Editing an antibody against a DUF721 protein

The target was a DUF721 domain-containing protein from Bacteroidales: MSRIERKQAISIGDALKEMFKRSKASATHNTRRIFMAWDEASGAREFTIKKYFRAGVLYITVKSSVLATQLNMQKTWLLEKINTILSDDPLFIKDDANVGFVNELRIK

The starting antibody Fv was: VH: EVQLVESGGGLVQPGRSLRLSCAASGFTFIIAHEHWVRQAPGKGLEWVSGIKSDGSVMGYADSVKGRFTISRDNAKNSLYLQMNSLRAEDTALYYCAKQFMGLGEIALLLGVWGQGTMVTVSS VL: DIQMTQSPSSVSASVGDRVTITCRATQGISSLLAWYQQKPGKAPKLLIYAASTLQSGVPSRFSGSGSGTDFTLTISSLQPEDFATYYCQQDSRTPYTFGGGTKVEIK

Modelled complex:
Amino acid sequence: MSRIERKQAISIGDALKEMFKRSKASATHNTRRIFMAWDEASGAREFTIKKYFRAGVLYITVKSSVLATQLNMQKTWLLEKINTILSDDPLFIKDDANVGFVNELRIK
Amino acid sequence: EVQLVESGGGLVQPGRSLRLSCAASGFTFIIAHEHWVRQAPGKGLEWVSGIKSDGSVMGYADSVKGRFTISRDNAKNSLYLQMNSLRAEDTALYYCAKQFMGLGEIALLLGVWGQGTMVTVSS
Amino acid sequence: DIQMTQSPSSVSASVGDRVTITCRATQGISSLLAWYQQKPGKAPKLLIYAASTLQSGVPSRFSGSGSGTDFTLTISSLQPEDFATYYCQQDSRTPYTFGGGTKVEIK
């Protein structure tokens, strides 16, 4: 019996959790956690114009080309720090099918 | 060029308090996370505490928890360490160190250091 | 807390020698490890961050490697200005602990 097609002995909470994991809601939630991890790792929240996450890549636009150059020189450290923050974040859904840990950081 | 100058060290008796300051000068910086690191005479480096650019405290070494408080004043571009209930084992050279971005000096985690201020705790 | 074990505690070497210093963490820290050089009476100087990335202005004879728990600093051909004490530091989780240091001395 599929989870959706038959009556199961799972709670309403479990059914909602399964729907949440399969929907854009969990991806939207995890994307928000990733953006917060950027703010924490970089300390650059006030200088970040735009954040975008797609297919494992975190895209960051900052106010200054000088800042972008300097952040790019620190890219490896920033990426590792972001993923450490996410691994310790109790609200980050580590097994989400669509939005997981950051694989690449692109800063302009 | 960014320069860090620590002050407030001295000779004090056990159980007393001191407040250390670190003033930054030079070119403006965009992001600074700030740390205190100490080194007892003839010994290695010990991370004491850190504070993020937004004022949130990163944490404290177990040896100083409950006795030391880190703070910063962004308007004065200053970092502080309030040291209460000082012990002989707190005797050390105290460095401030900063992680800067956007100032032409690239300093990820403790890339810019002051010269240190000496704290001696002795009866 | 993550403890950092650094070895050897000292090494005697000659100019031109290859020097290898190791650092081990009690927990995984991915690549969040930095190396510092300290000369007597001076503040530490950042050499390497993110385990293997050279800080600007650091000579290419310095290199770092490792991830997880085991890390290495290598000086490929020791120069007179490299006689100093070297420290590793993990920057993964607070408290951001240092290794005990390795003193590199003239033989």

The site was mostly helical, spanning target residues D39 to F47 and S64 to D88. Antibody residues are marked HC (heavy chain) or LC (light chain) and numbered sequentially along each chain. All structures and binding effects here were computed, and none was measured. The starting antibody could not be placed on the target with confidence.

The first design made the edits HC H33Y/A107P and LC S92A, and predicted binding improved relative to the start. A pose emerged in which HC Y33, in CDR-H1, hydrogen-bonded to the backbone of target E40. HC P107 in CDR-H3 grazed target Q74, and LC A92 in CDR-L3 brushed target K81 and T84. Tyrosine's long reach may have helped, though no edit could be credited alone. This became the working design.

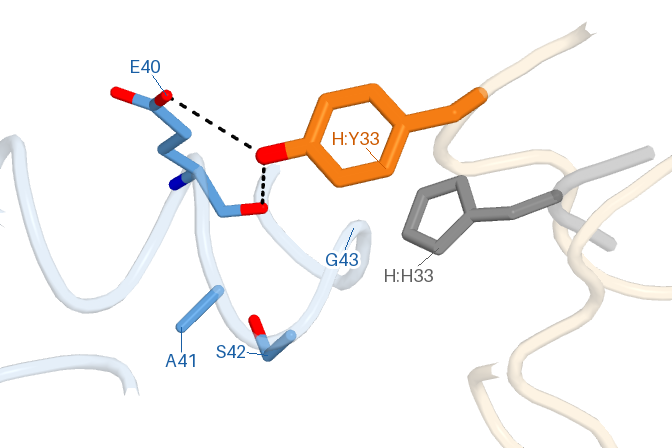
HC H33Y beside target E40 to G43, with the old side chain gray, the new one orange and the target's residues blue. Here and below, any dashes link polar atoms that lie close in one sampled model; only those that persist from model to model count as bonds in the text.

HC G102S/P107S with LC D91E was predicted to reduce affinity. HC S102 gained a backbone hydrogen bond to target Q70, but HC G104 lost its own, and HC S107 no longer reached target Q74. LC E91 kept aspartate's bonds to target W77 and K81. Replacing both a glycine and a proline may have disturbed the shape of CDR-H3, and the edits were dropped.

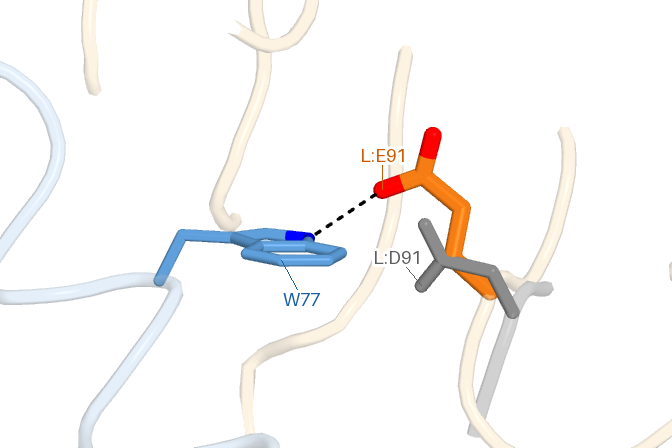
LC D91E beside target W77.

The LC S30R variant outperformed the working design in predicted binding. This CDR-L1 serine had only skimmed target E80 and T84, whereas the longer, positively charged arginine formed a salt bridge with E80 and lay against target N83 and T84. Neighboring LC S31 also settled against E80, although HC M101 left target L71. As the only edit, S30R earned the credit and was kept.

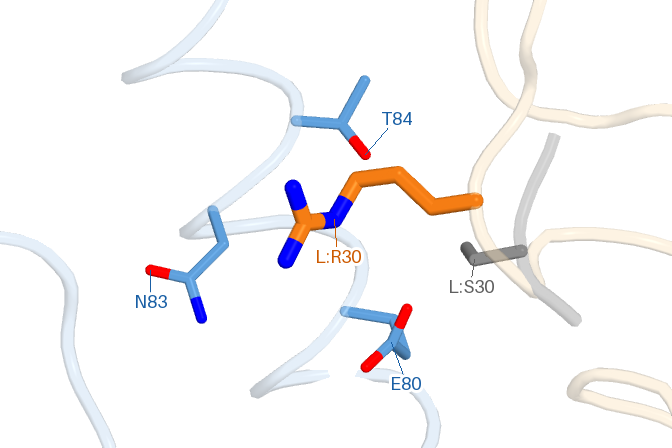
LC S30R with target E80, N83 and T84.

With LC S31Y/A50Y/A92N, predicted binding weakened sharply, and no reliable pose remained. LC S31 and A92 had made backbone hydrogen bonds to target E80 and K81 respectively, while LC A50 in CDR-L2 rested on target W77. Small residues let loops lie close to a helix, so the larger replacements probably crowded it. The working design stayed.

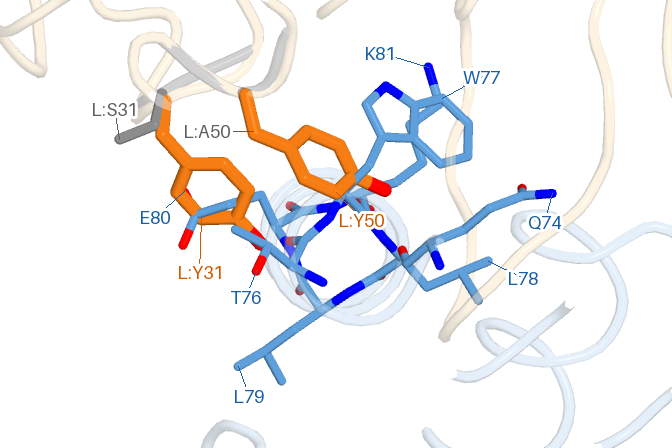
LC A50Y and S31Y near target W77 and E80, with the variant laid onto the earlier design's pose.

HC Y33K/L108F with LC Y96L came out as affinity-reducing in the model. HC Y33, by then packed against target G43 and bonded to its backbone, gave way to a lysine with only glancing contacts. LC L96, lacking a hydroxyl, lost the hydrogen bond to target K81, and HC I31 left target G43, A44 and F47. HC F108 added target S42 and L78 to leucine's contacts with Q74 and W77, but the gains apparently fell short, and the set was discarded.

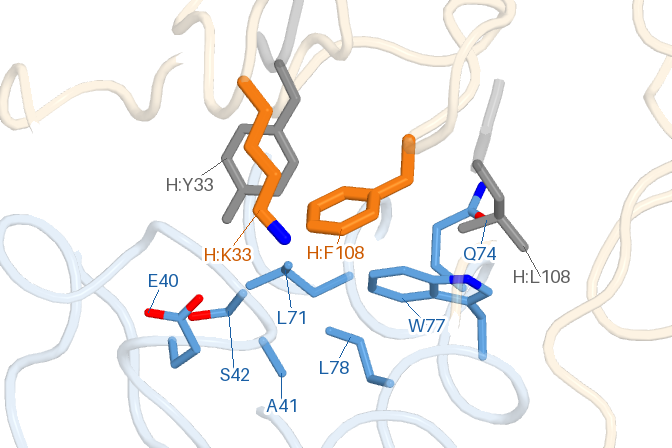
HC Y33K and L108F among target residues including E40, Q74, W77 and L78.

The variant with HC Y33N and LC R30D/D91W was predicted to bind far less well than the working design, and had no dependable pose. LC D30 put a negative charge where arginine had paired with target E80, which suggests repulsion. Tryptophan added bulk where LC D91 had bonded to target W77, and HC N33 lacked the ring that had covered target G43. None was retained.

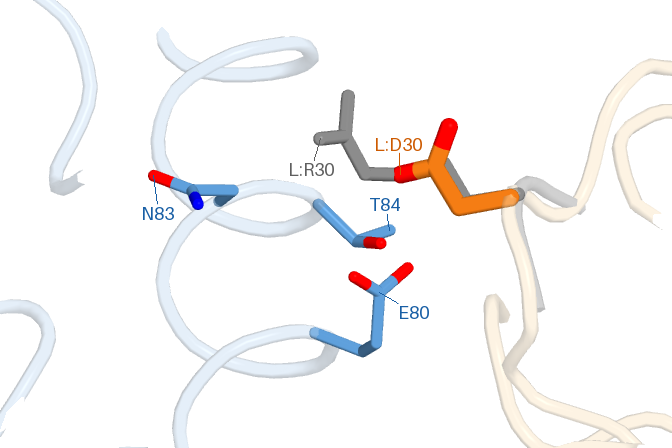
LC R30D near target E80, N83 and T84, with the variant laid onto the earlier design's pose.

For HC Y33H with LC D91E/A92Y, computed binding was much weaker, and the pose became uncertain. Histidine restored the starting residue in place of the tyrosine bonded to target G43. LC E91 had kept its contacts in an earlier design, which cast more suspicion on the histidine or on bulky LC Y92 beside target K81. The working design stood.

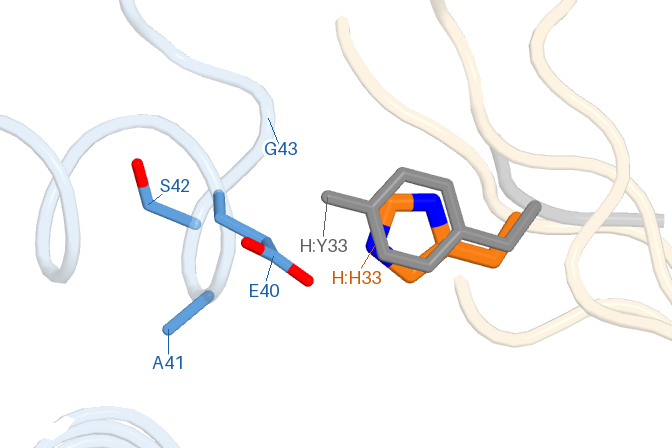
HC Y33H beside target E40 to G43.

LC R30Y/L32F/R93A was predicted to be strongly affinity-reducing, leaving no trustworthy pose. It removed the arginines that formed salt bridges with target E80 and D88. It also put a rigid ring at LC 32, where leucine had nestled among target W77, E80, K81 and T84. Lost charge pairing and poor fit were both plausible causes, and the edits were set aside.

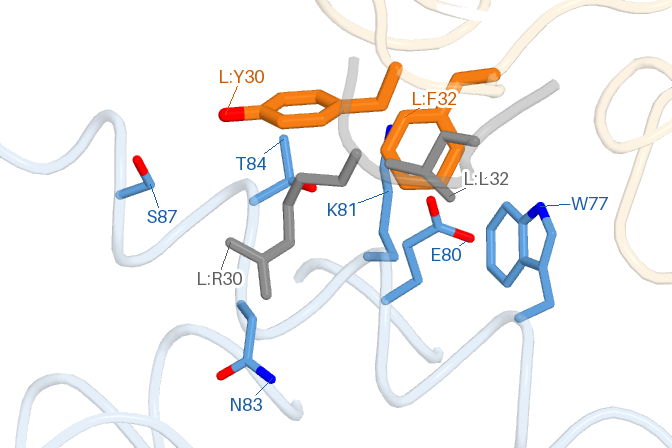
LC L32F and R30Y near target W77, E80, K81 and T84.

The variant combining HC K52N/L103T and LC R93K underperformed the working design in modelled binding. HC N52 in CDR-H2 gave up lysine's salt bridge with target E40, and the smaller HC T103 lost leucine's packing on target V66. LC K93 kept its charge but only brushed target D88, hinting that arginine's reach mattered. A new salt bridge from HC D54 to target R45 was evidently not enough, and the set was dropped.

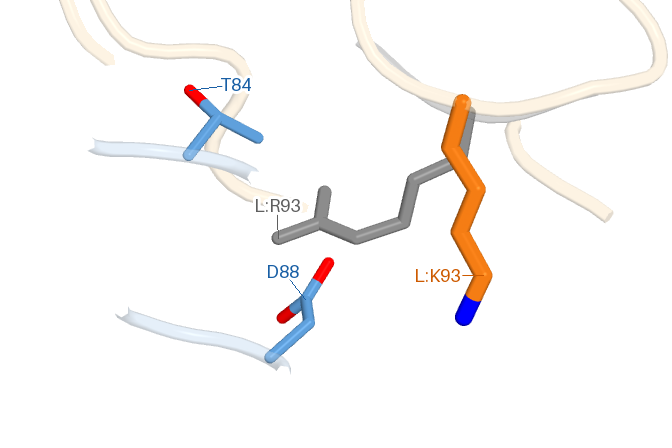
LC R93K with target T84 and D88.

With HC L103M/I106V and LC D91Y, predicted binding fell steeply, and the antibody could not be placed reliably. HC L103 had leaned on target V66 and HC I106 on target Q70, and both stayed hydrophobic. The more drastic change was another aromatic at LC 91, perhaps too large beside target W77. Nothing was carried forward.

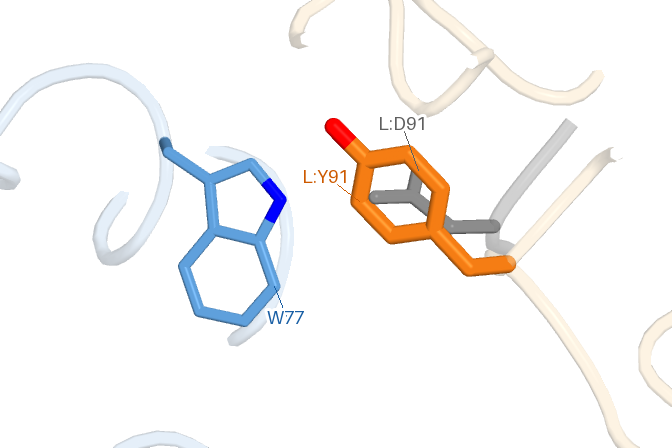
LC D91Y beside target W77.

HC Q99S/M101S was classed as lowering predicted affinity and was not kept. In CDR-H3, HC Q99 had lightly touched target Q74 and W77, while HC M101 had reached toward target A41, L71 and L78, among others. HC S99 made no lasting contact, and HC S101 only grazed target Q70 and Q74. Even loose contacts may have usefully filled space that serine left empty.

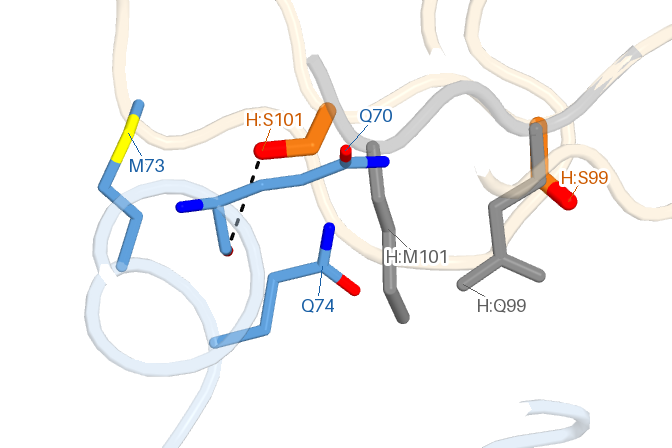
HC M101S and Q99S near target Q70, M73 and Q74, with the old binder laid onto the new pose.

The variant with HC Y33W and LC R30L/A50P fell far behind the working design in predicted binding, with no convincing pose. Tryptophan lacked the hydroxyl available for bonding to target G43, and LC L30 offered nothing polar to target E80. Proline may also have strained CDR-L2 where alanine had met target W77. These edits were discarded too.

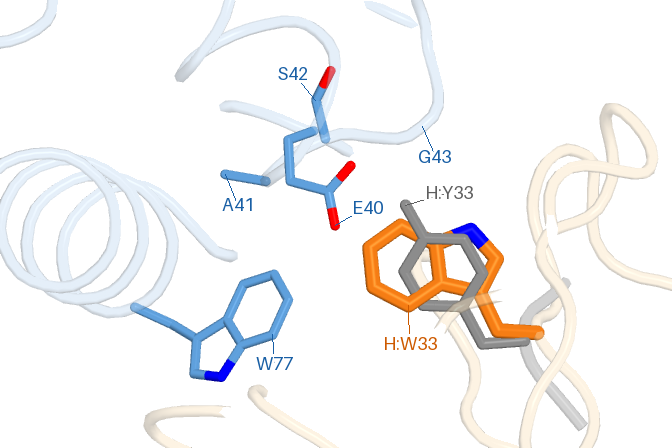
HC Y33W near target E40 to G43 and W77.

For HC L109I with LC L32I/A92G, expected binding weakened greatly, and the pose was again unresolved. Both leucines had packed against target W77, and isoleucine, branching nearer the backbone, may have fitted poorly. Glycine could have loosened the LC backbone that bonded to target K81. The old contacts could not say why such modest edits cost so much, and the working design remained.

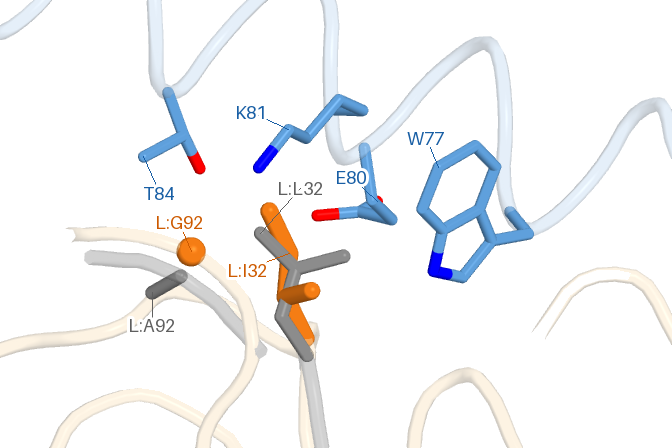
LC L32I and A92G near target W77, E80, K81 and T84.

HC A32L/K52Y/I106V was predicted to enhance affinity, and the pose shifted. Where alanine had made no lasting contact, HC L32 met hydrophobic target F47 and L67. HC Y52 traded the salt bridge with target E40 for a bond to its backbone and packing against E40 and G43. HC S53 gained a hydrogen bond to target E46, and HC M101 settled on target L67 and Q70, while HC I31 and V106 lost contacts. Better hydrophobic coverage was a likely explanation, and this became the working design.

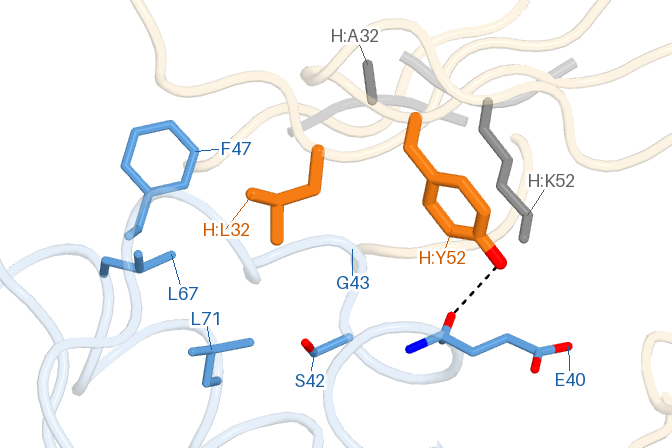
HC A32L and K52Y with target E40, G43, F47 and L67.

The HC M101L/L110R variant roughly matched the working design in predicted binding. HC L101 packed against target L67 and Q70 as methionine had, suggesting that a similar hydrophobic side chain would serve. HC R110 only brushed target W77, from a position that had been out of contact. With no clear gain, neither edit was adopted.

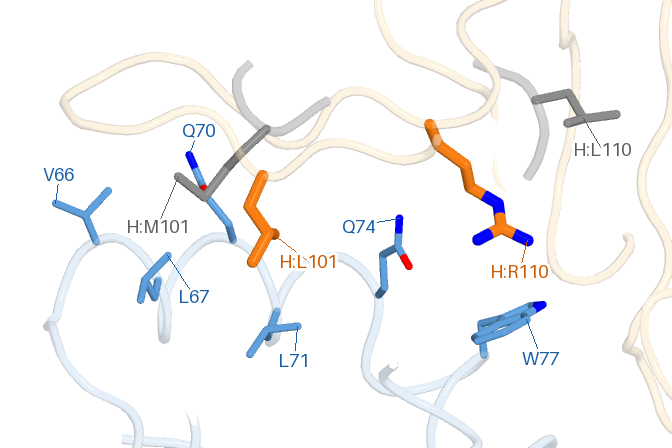
HC M101L and L110R near target L67, Q70 and W77.

With LC R30N/D91N, predicted binding improved, and both edits were kept. In the shifted pose, LC R30 no longer formed a salt bridge, and asparagine preserved its packing on target E80 and hydrogen bond to target T84. LC N91 retained the backbone bond to target K81 but lost its contacts with target W77. HC M101 moved from target Q70 to F47, and HC E105 met target M73. The contacts did not clearly explain the gain.

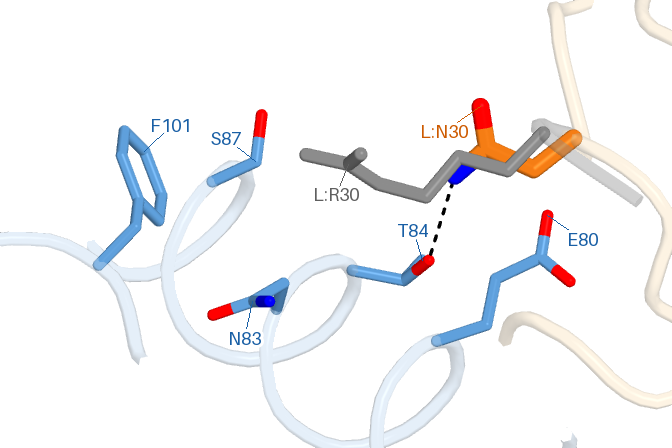
LC R30N near target E80, N83 and T84.

That design was the best overall, carrying HC A32L/H33Y/K52Y/I106V/A107P and LC S30N/D91N/S92A. It was predicted to bind far better than the start, with moderate confidence in its interface.

Its sequence was: VH: EVQLVESGGGLVQPGRSLRLSCAASGFTFIILYEHWVRQAPGKGLEWVSGIYSDGSVMGYADSVKGRFTISRDNAKNSLYLQMNSLRAEDTALYYCAKQFMGLGEVPLLLGVWGQGTMVTVSS VL: DIQMTQSPSSVSASVGDRVTITCRATQGINSLLAWYQQKPGKAPKLLIYAASTLQSGVPSRFSGSGSGTDFTLTISSLQPEDFATYYCQQNARTPYTFGGGTKVEIK

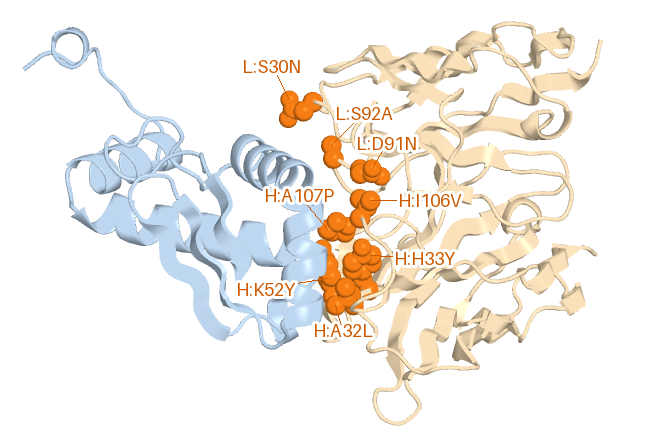
The whole final complex, with the target pale blue, the binder pale orange and side chains that differ from the start as orange spheres.

On the heavy chain, the predictions favored hydrophobic side chains at HC 30, 32 and 101 over target F47 and L67, tyrosine at HC 52 against target E40 and G43, and polar HC S53 and D54 facing target E46 and R45. The CDR-H3 backbone bonded to target Q70, while HC P107 and L108 covered target W77. Every favored design also had HC Y33, though it was not among the final contacts.

On the light chain, they favored arginine or asparagine at LC 30 near target E80 and T84, leucine at LC 32, arginine at LC 93 for target D88, and tyrosines at LC 49 and 96 for target Q74 and K81. Compact residues at LC 31, 91 and 92 held backbone bonds to target E80 and K81. The predictions argued against aromatics at LC 30 to 32, 50, 91 and 92, an acid at LC 30, and serine substitutions in CDR-H3, although each was tried only alongside other edits.